# Substitutions in a minibinder against Flammeovirga LptC

The target was the LPS export ABC transporter periplasmic protein LptC from Flammeovirga, or possibly one domain of it.

Target sequence: MKLFVQITIIYFTLNSLFSCAQLDKIQDTEEVYNFDLTSVVDSAVKDLSKRAPSVEKKVFYDGVENTVASSEINWEEELEVFEDADINKPILKNSYEKSTLNKSDGSTLTRFEASGPRELVRWVEVEKNSDGELLKIAFKMLTDNSLYATEKEGQLVFSEGQKLKSYAIQGIQTIVFLGDKHYTVEGNLVY

Starting minibinder sequence: MSERQKRKLAEYIKNLPEDEQPVEDTVEDLLEAHFEDDPDPVDEDDLESLIEDLYKFRKLLSLN

Here is the predicted structure of the unmutated complex.
Amino acid sequence: MKLFVQITIIYFTLNSLFSCAQLDKIQDTEEVYNFDLTSVVDSAVKDLSKRAPSVEKKVFYDGVENTVASSEINWEEELEVFEDADINKPILKNSYEKSTLNKSDGSTLTRFEASGPRELVRWVEVEKNSDGELLKIAFKMLTDNSLYATEKEGQLVFSEGQKLKSYAIQGIQTIVFLGDKHYTVEGNLVY
Amino acid sequence: MSERQKRKLAEYIKNLPEDEQPVEDTVEDLLEAHFEDDPDPVDEDDLESLIEDLYKFRKLLSLN
């Protein structure tokens, strides 16, 4: 009789510990959201506005390449296009499939891929180092309607302390009757 | 494109900020090509979407 009661108490205690572990798992699964790109861009704009680095900007448009160096950038305007790739919106909660690749060096690649054909943002990829620090964000966006189509691929590359190192957009703009325009924009920051 | 649509577009272009005039040039080229082919009326929501995209595109390509 004493042994049976002791076994029953131990079993009940073990079930209580298992329930706590399940609560931790439930709490982790309740972090089901898409990547918050807007917060990353807003933080970058704030940091860049304080640091005021120079940028070497290379623009390719319709077969012509131009380069400019500037230290007087409106970073909110410059990075606005990157906020267009934000998928962390309530209406989009179930629109993306999340997957994570754990690399042998301890870095991670997380991919958010559109579940259907109608979402403008086709995918977002987030790369972090082994310490969980942001290294790179990349994305692809499509627009297609009666007047025009666009395909845009962009990236943000970070160094230590989430300091923006470079940004790029490349793509094709197709306007009915006017044909295709290929473009590339690359910004390299100089601190 | 109907006369009503032309008037709405002219009002929209007139109300653009001055620094968006290169966007107007692209829209004018589209409308000229559209009229020459005598296609269906322009979808106003799609035109507005294009103008917004051209505005962001012009800013991104800016070299000062």

All structures were computed models of the binder with its target, and the binding outcomes were predicted from them rather than measured.

(1) The D46L substitution reduced predicted binding relative to the starting design. Asp46, in helix 3 of the binder, had rested against target Asn145 and Leu147 and formed hydrogen bonds with target Ser146, including its backbone. A leucine side chain cannot make such bonds, which may have been the cost in this background, although the mutant could not be placed reliably on the target. The starting sequence remained the working design.

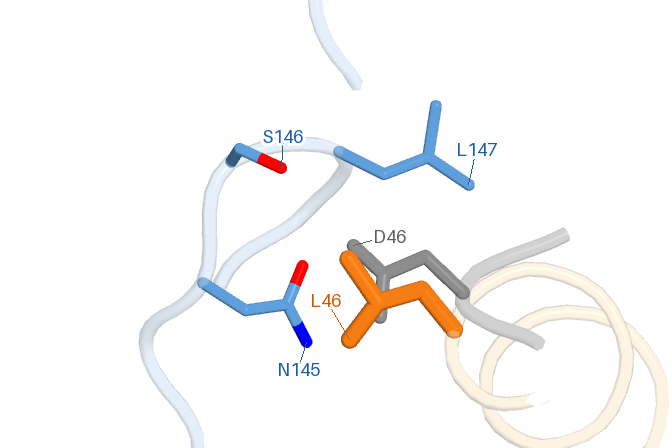
D46L beside target Asn145, Ser146 and Leu147, with the old side chain in gray, the new one in orange and target residues in blue. Each close-up shows one of several predicted models, with close polar atoms joined by dashes; the description keeps to bonds found in a majority of the models.

(2) For the binder carrying D43T, the modelled association was disfavored relative to the working design. Binder Asp43 lay in a loop and only grazed target Ser146 and Leu147. The mutant's position on the target was uncertain, and these marginal contacts did not explain the loss. Asp43 was retained.

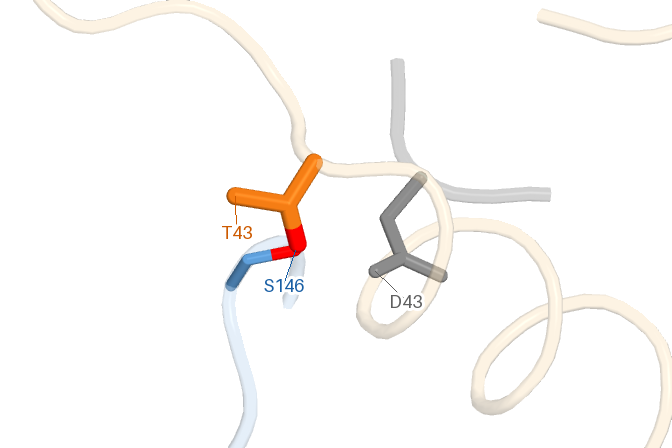
D43T near target Ser146, with the mutant superimposed on the earlier design's pose.

(3) The L50A mutant was expected to bind less avidly than the working design. Leu50, in binder helix 3, had lain against target Tyr148 and Ile175. No dependable arrangement emerged for the mutant, but the methyl group of alanine was probably too small to cover these largely nonpolar side chains. Leu50 was kept.

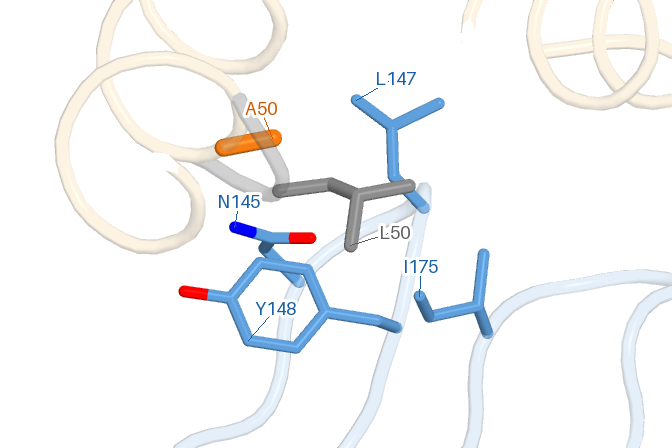
L50A with target Asn145, Leu147, Tyr148 and Ile175.

(4) The effect of D53E was to boost predicted binding. In binder helix 3, Asp53 had contacted target Tyr148, formed a salt bridge with target Lys152 and hydrogen-bonded to target Gln173. Glu53 kept the first two interactions, lost the hydrogen bond and added packing against target Thr150. Its extra methylene group plausibly let the carboxylate reach the lysine while the side chain covered more of the strand surface. Elsewhere, binder Leu61 gained contact with target Tyr183, and binder Leu60 parted from target Val81. This mutant became the working design.

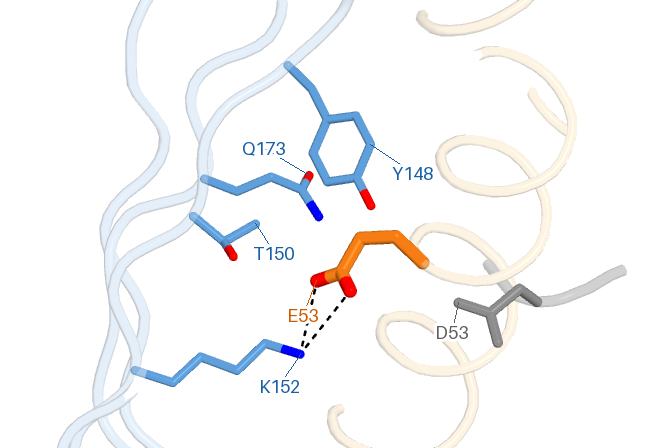
D53E with target Tyr148, Thr150, Lys152 and Gln173, the previous binder being superimposed on the new pose.

(5) With L9I, the computed association was on par with that of the working design. Leu9, in binder helix 1, had only brushed target Leu147, and Ile9 made no persistent target contact. An exchange between equally sized hydrophobic residues at the edge of the interface apparently mattered little, and it was not carried forward.

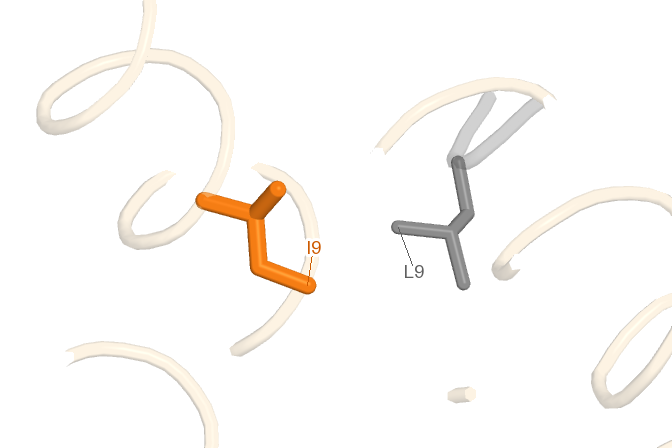
L9I, with the previous binder superimposed on the new pose and no target residue near enough to be drawn.

(6) The S49Y mutant was predicted to bind far less avidly than the working design. Ser49, in binder helix 3, had sat closely against target Tyr148, with hydrogen bonds that included one involving backbone. A bulky phenol ring probably could not fit at so close an approach, though the mutant gave no reliable complex in which to check this. Ser49 was retained.

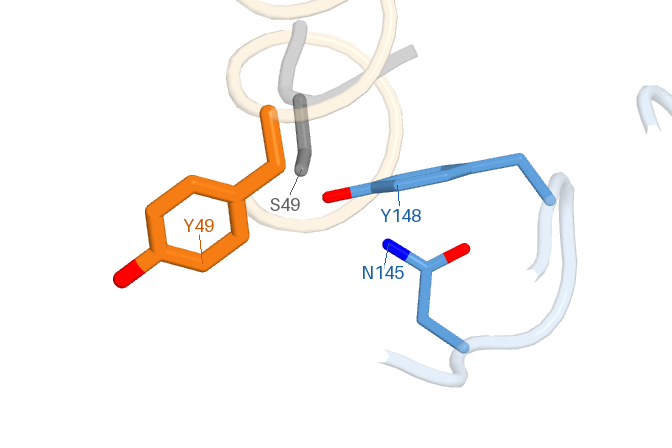
S49Y beside target Asn145 and Tyr148.

(7) Introducing K56F reduced predicted binding. Lys56, in binder helix 3, had formed a salt bridge with target Asp84, whereas Phe56 leaned on target Val81 and Lys152, and the binder shifted. Binder Leu30 and Ala33 gained contacts along target Ile175 to Phe177, while binder Lys6 lost target Phe177 and binder Leu61 lost target Tyr183. The aromatic ring may have drawn the binder into a less favorable position, so the loss could not simply be assigned to the missing salt bridge. The substitution was dropped.

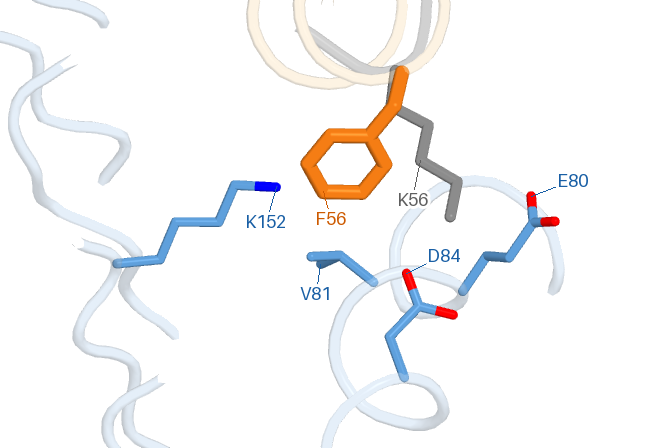
K56F among target Glu80, Val81, Asp84 and Lys152.

(8) For the binder carrying E36D, the modelled association matched that of the working design. Neither glutamate nor aspartate at this binder loop position made lasting contact with the target, and the charge was conserved. The working design kept Glu36.

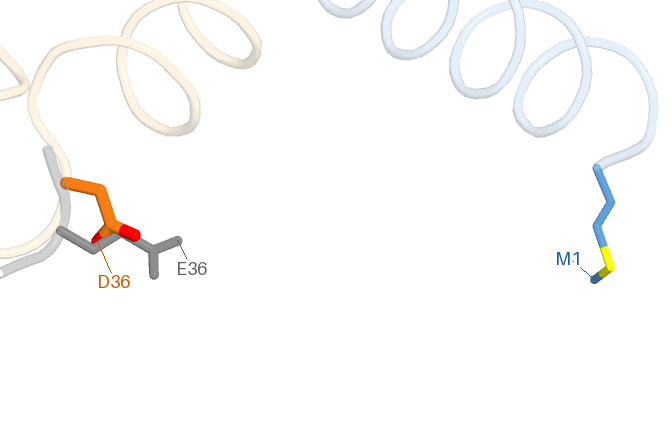
E36D shown with Met1 of the target.

(9) The E28S/S62F mutant was expected to bind about as avidly as the working design. Position 28, in binder helix 2, had no stable target contact with either side chain. In the binder's C-terminal loop, Phe62 preserved the backbone hydrogen bond that Ser62 had made to target Lys57, as suits an interaction largely independent of the side chain. Binder Leu63 traded target Val59 and Asn66 for target Lys57, and binder Leu61 lost target Tyr183, with no evident net effect. Neither substitution was kept.

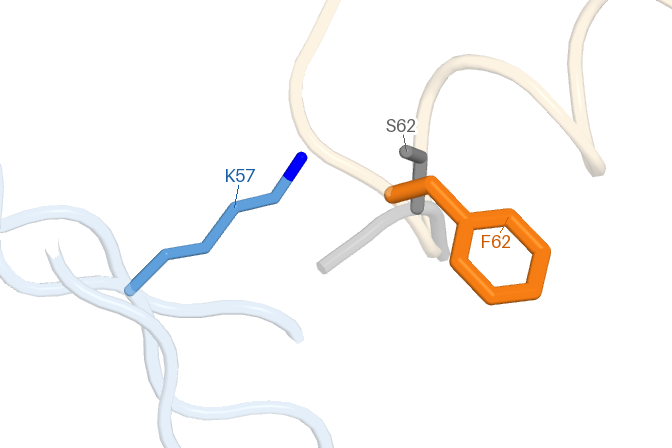
S62F beside target Lys57.

(10) Together, D46L/K59R greatly boosted predicted binding. Both positions lay in binder helix 3. Leu46 still rested on target Asn145 and Leu147 but lacked the aspartate's hydrogen bonds to target Ser146. Binder Lys59 had only skimmed target Lys57 in the working design, whereas Arg59 lay against target Glu77 and formed a salt bridge with target Glu80, a good match for a guanidinium group. In binder helix 1, Lys6 and Leu9 gained packing against target Leu147, and Arg7 against target Phe177. Binder Val42 and Leu47 left target Leu147, and binder Ser49 lost its backbone hydrogen bond with target Tyr148. Since D46L alone had been unfavorable in mutant 1, Arg59 was a plausible contributor. However, K59R was never tested alone and D53E was now also present, so the credit could not be divided. The double mutant became the working design.

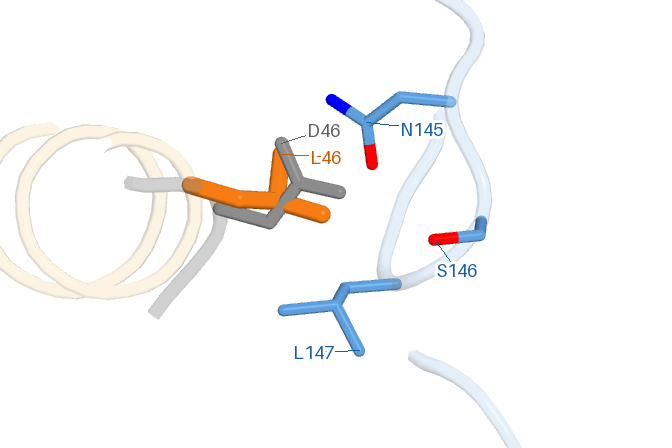
D46L with target Asn145, Ser146 and Leu147.

(11) For the binder carrying L9V, the computed association was favored over that of the working design. Val9 contacted target Leu147, as Leu9 now did. Binder Leu54 gained contact with target Ile175, while binder Lys14 lost target Leu178. With helix 1 lying against the target, a smaller hydrophobic side chain may have let the binder settle more closely on this nonpolar patch. L9V joined D46L, D53E and K59R in the working design.

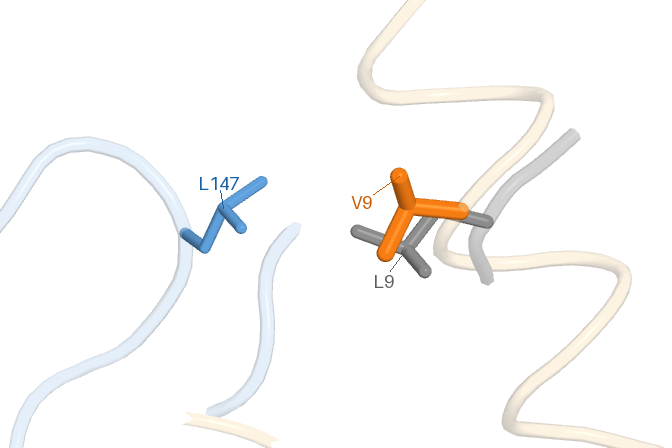
L9V beside target Leu147.

(12) The V9N/F57Y mutant was predicted to bind far less avidly than the working design. The polar Asn9 did not maintain the valine's contact with target Leu147. In binder helix 3, Phe57 had nestled against target Tyr61, Gln173 and Tyr183. Tyr57 kept only the last of these, instead meeting target Val81, Lys152 and Ile169 and hydrogen-bonding to the lysine. The binder moved, its Met1, Glu3 and Lys6 lost contacts, and its Glu52 approached the like-charged target Glu80. Either the loss of a nonpolar contact or the added hydroxyl could have driven this rearrangement, and neither substitution was isolated or kept.

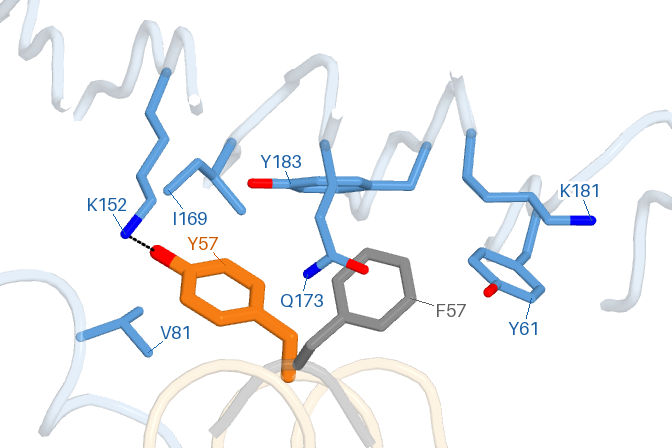
F57Y among target Tyr61, Val81, Lys152, Ile169, Gln173, Lys181 and Tyr183.

(13) The F57L substitution left predicted binding essentially as it was. Binder Leu57 held on to target Gln173 and Tyr183 but no longer reached target Tyr61. Binder Leu50 replaced binder Ile13 against target Ile175, and binder Glu52 came near target Glu80. An aromatic ring thus seemed dispensable at position 57, although the working design retained Phe57.

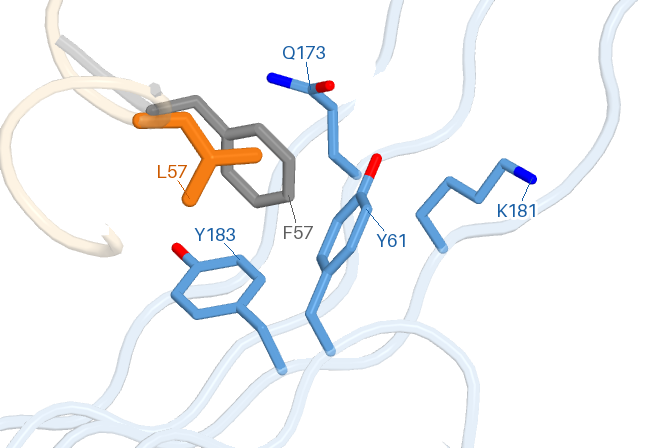
F57L with target Tyr61, Gln173, Lys181 and Tyr183.

(14) With F57R, the modelled association was comparable to that of the working design. Binder Arg57 touched the same target residues as phenylalanine, namely Tyr61, Gln173 and Tyr183, and added hydrogen bonds to the first two. Among other changes, binder Lys6 gained a hydrogen bond to the backbone of target Ser146, and binder Lys56 lost its packing against target Glu80. The new bonds may only have offset the cost of partly burying a charge. The substitution was not adopted.

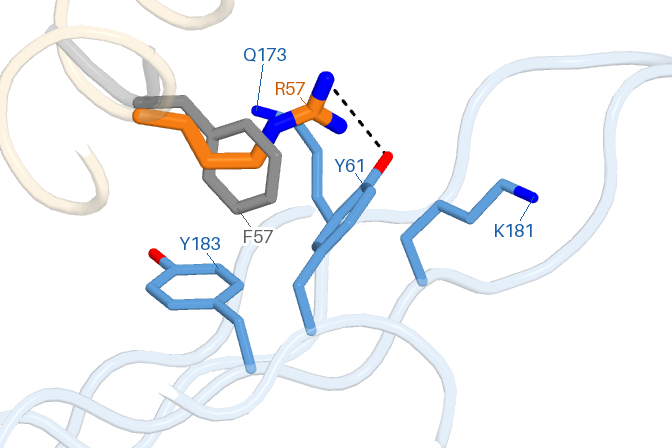
F57R with target Tyr61, Gln173, Lys181 and Tyr183.

(15) The E53D mutant was expected to bind less avidly than the working design. On reverting to aspartate, binder position 53 still touched target Tyr148 but lost both the contact with target Thr150 and the salt bridge to target Lys152. Binder Glu3 and Ile13 also lost contacts, while binder Lys14 and Leu50 gained others. Because the charge was unchanged, this result and that of mutant 4 suggested that reach was the important property. Glu53 was kept.

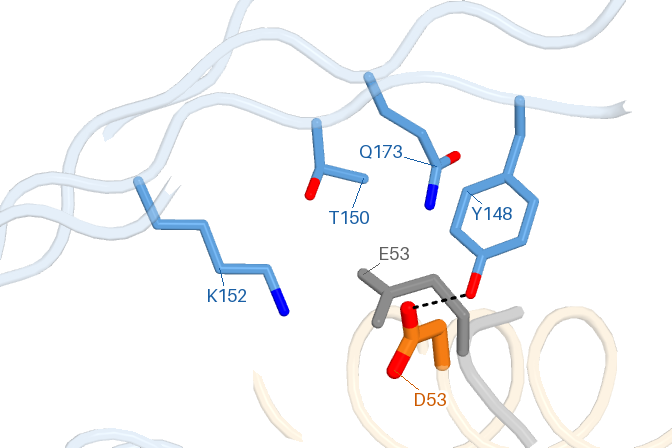
E53D with target Tyr148, Thr150, Lys152 and Gln173.

(16) The charge reversal K56D left predicted binding about where it had been. Binder Lys56 had lain against target Glu80 and paired with target Asp84. Asp56 placed a negative charge near both, and binder Arg59 lost its salt bridge to target Glu80. A new hydrogen bond from binder Glu53 to target Gln173 and a contact between binder Phe57 and target Lys181 may have compensated, but the contacts did not fully explain the tolerance. Lys56 was retained, though its salt bridge appeared nonessential.

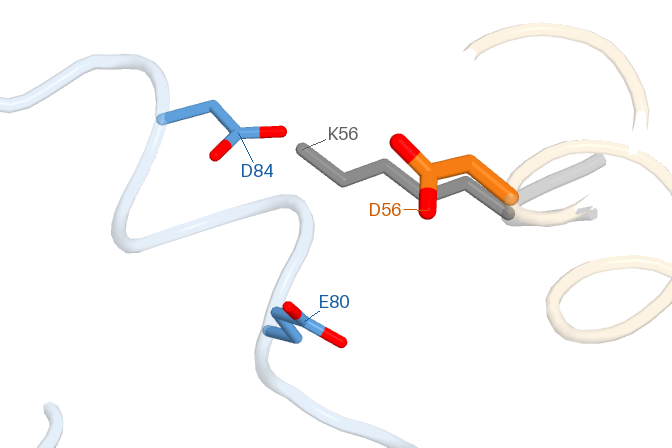
K56D beside target Glu80 and Asp84.

(17) For the binder carrying L46R/F57L, the computed association was strongly disfavored relative to the working design. Binder Arg46 hydrogen-bonded to target Ser146 and the backbone of target Asn145 but gave up the leucine's contact with target Leu147. Binder Leu57 touched only target Tyr183. Binder Met1, Glu3 and Lys6 lost contacts, while Leu30 and Ala33 in binder helix 2 met target Ile175 and Phe177. Because F57L alone had been neutral in the same background, the loss pointed to L46R, by itself or in combination. A long, charged side chain probably disturbed the nonpolar cluster around target Leu147. Both substitutions were discarded.

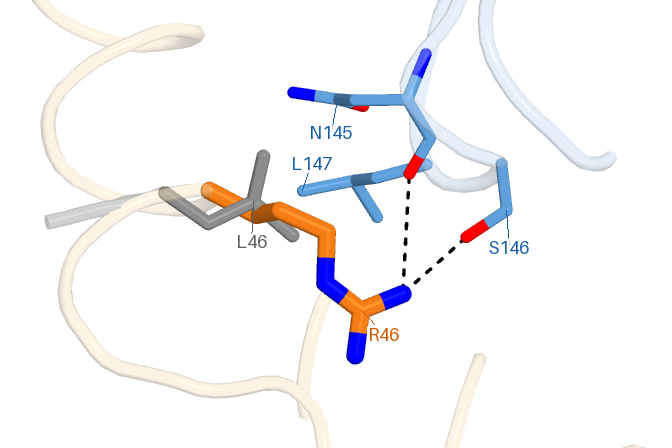
L46R with target Asn145, Ser146 and Leu147.

The best design of the series was mutant 11, which carried L9V/D46L/D53E/K59R and was predicted to bind far better than the starting design.

Final minibinder sequence: MSERQKRKVAEYIKNLPEDEQPVEDTVEDLLEAHFEDDPDPVDEDLLESLIEELYKFRRLLSLN

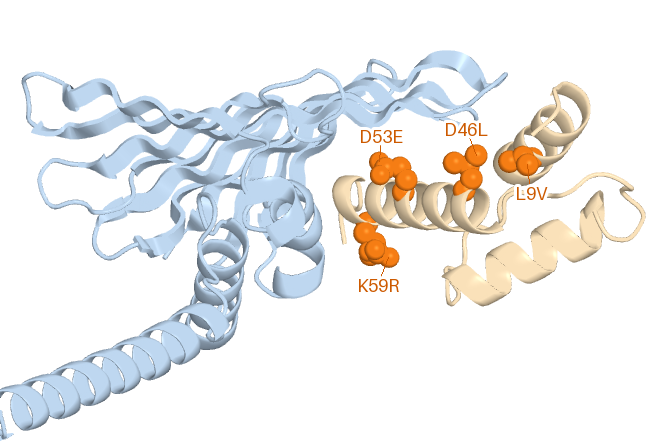
The final complex, with the target in pale blue, the binder in pale orange and the side chains of L9V/D46L/D53E/K59R as orange spheres.

Overall, the predictions favored a binder whose helix 3 ran across the target's strands while helix 1 covered the hydrophobic target residues Leu147 and Ile175 to Leu178. Around target Leu147 and Tyr148, they favored a compact nonpolar residue at binder position 9, a small hydrogen-bonding serine at 49 and a leucine at 50. Leucine at binder position 46 was favorable only in the company of Glu53 and Arg59. Glutamate was preferred to aspartate at binder position 53, beside target Thr150 and Lys152, and binder Arg59 paired with target Glu80. Binder Leu60, Leu61 and Leu63 covered further strand surface but were never varied.

Binder position 57 accepted phenylalanine, leucine or arginine, and position 56 accepted either charge. The predictions disfavored tyrosine at 49, alanine at 50, phenylalanine at 56 and threonine at 43, as well as the combinations V9N/F57Y and L46R/F57L. Both combinations formed new hydrogen bonds while losing packing around target Leu147, which suggested that added polar bonds were a poor exchange for coverage of that hydrophobic patch.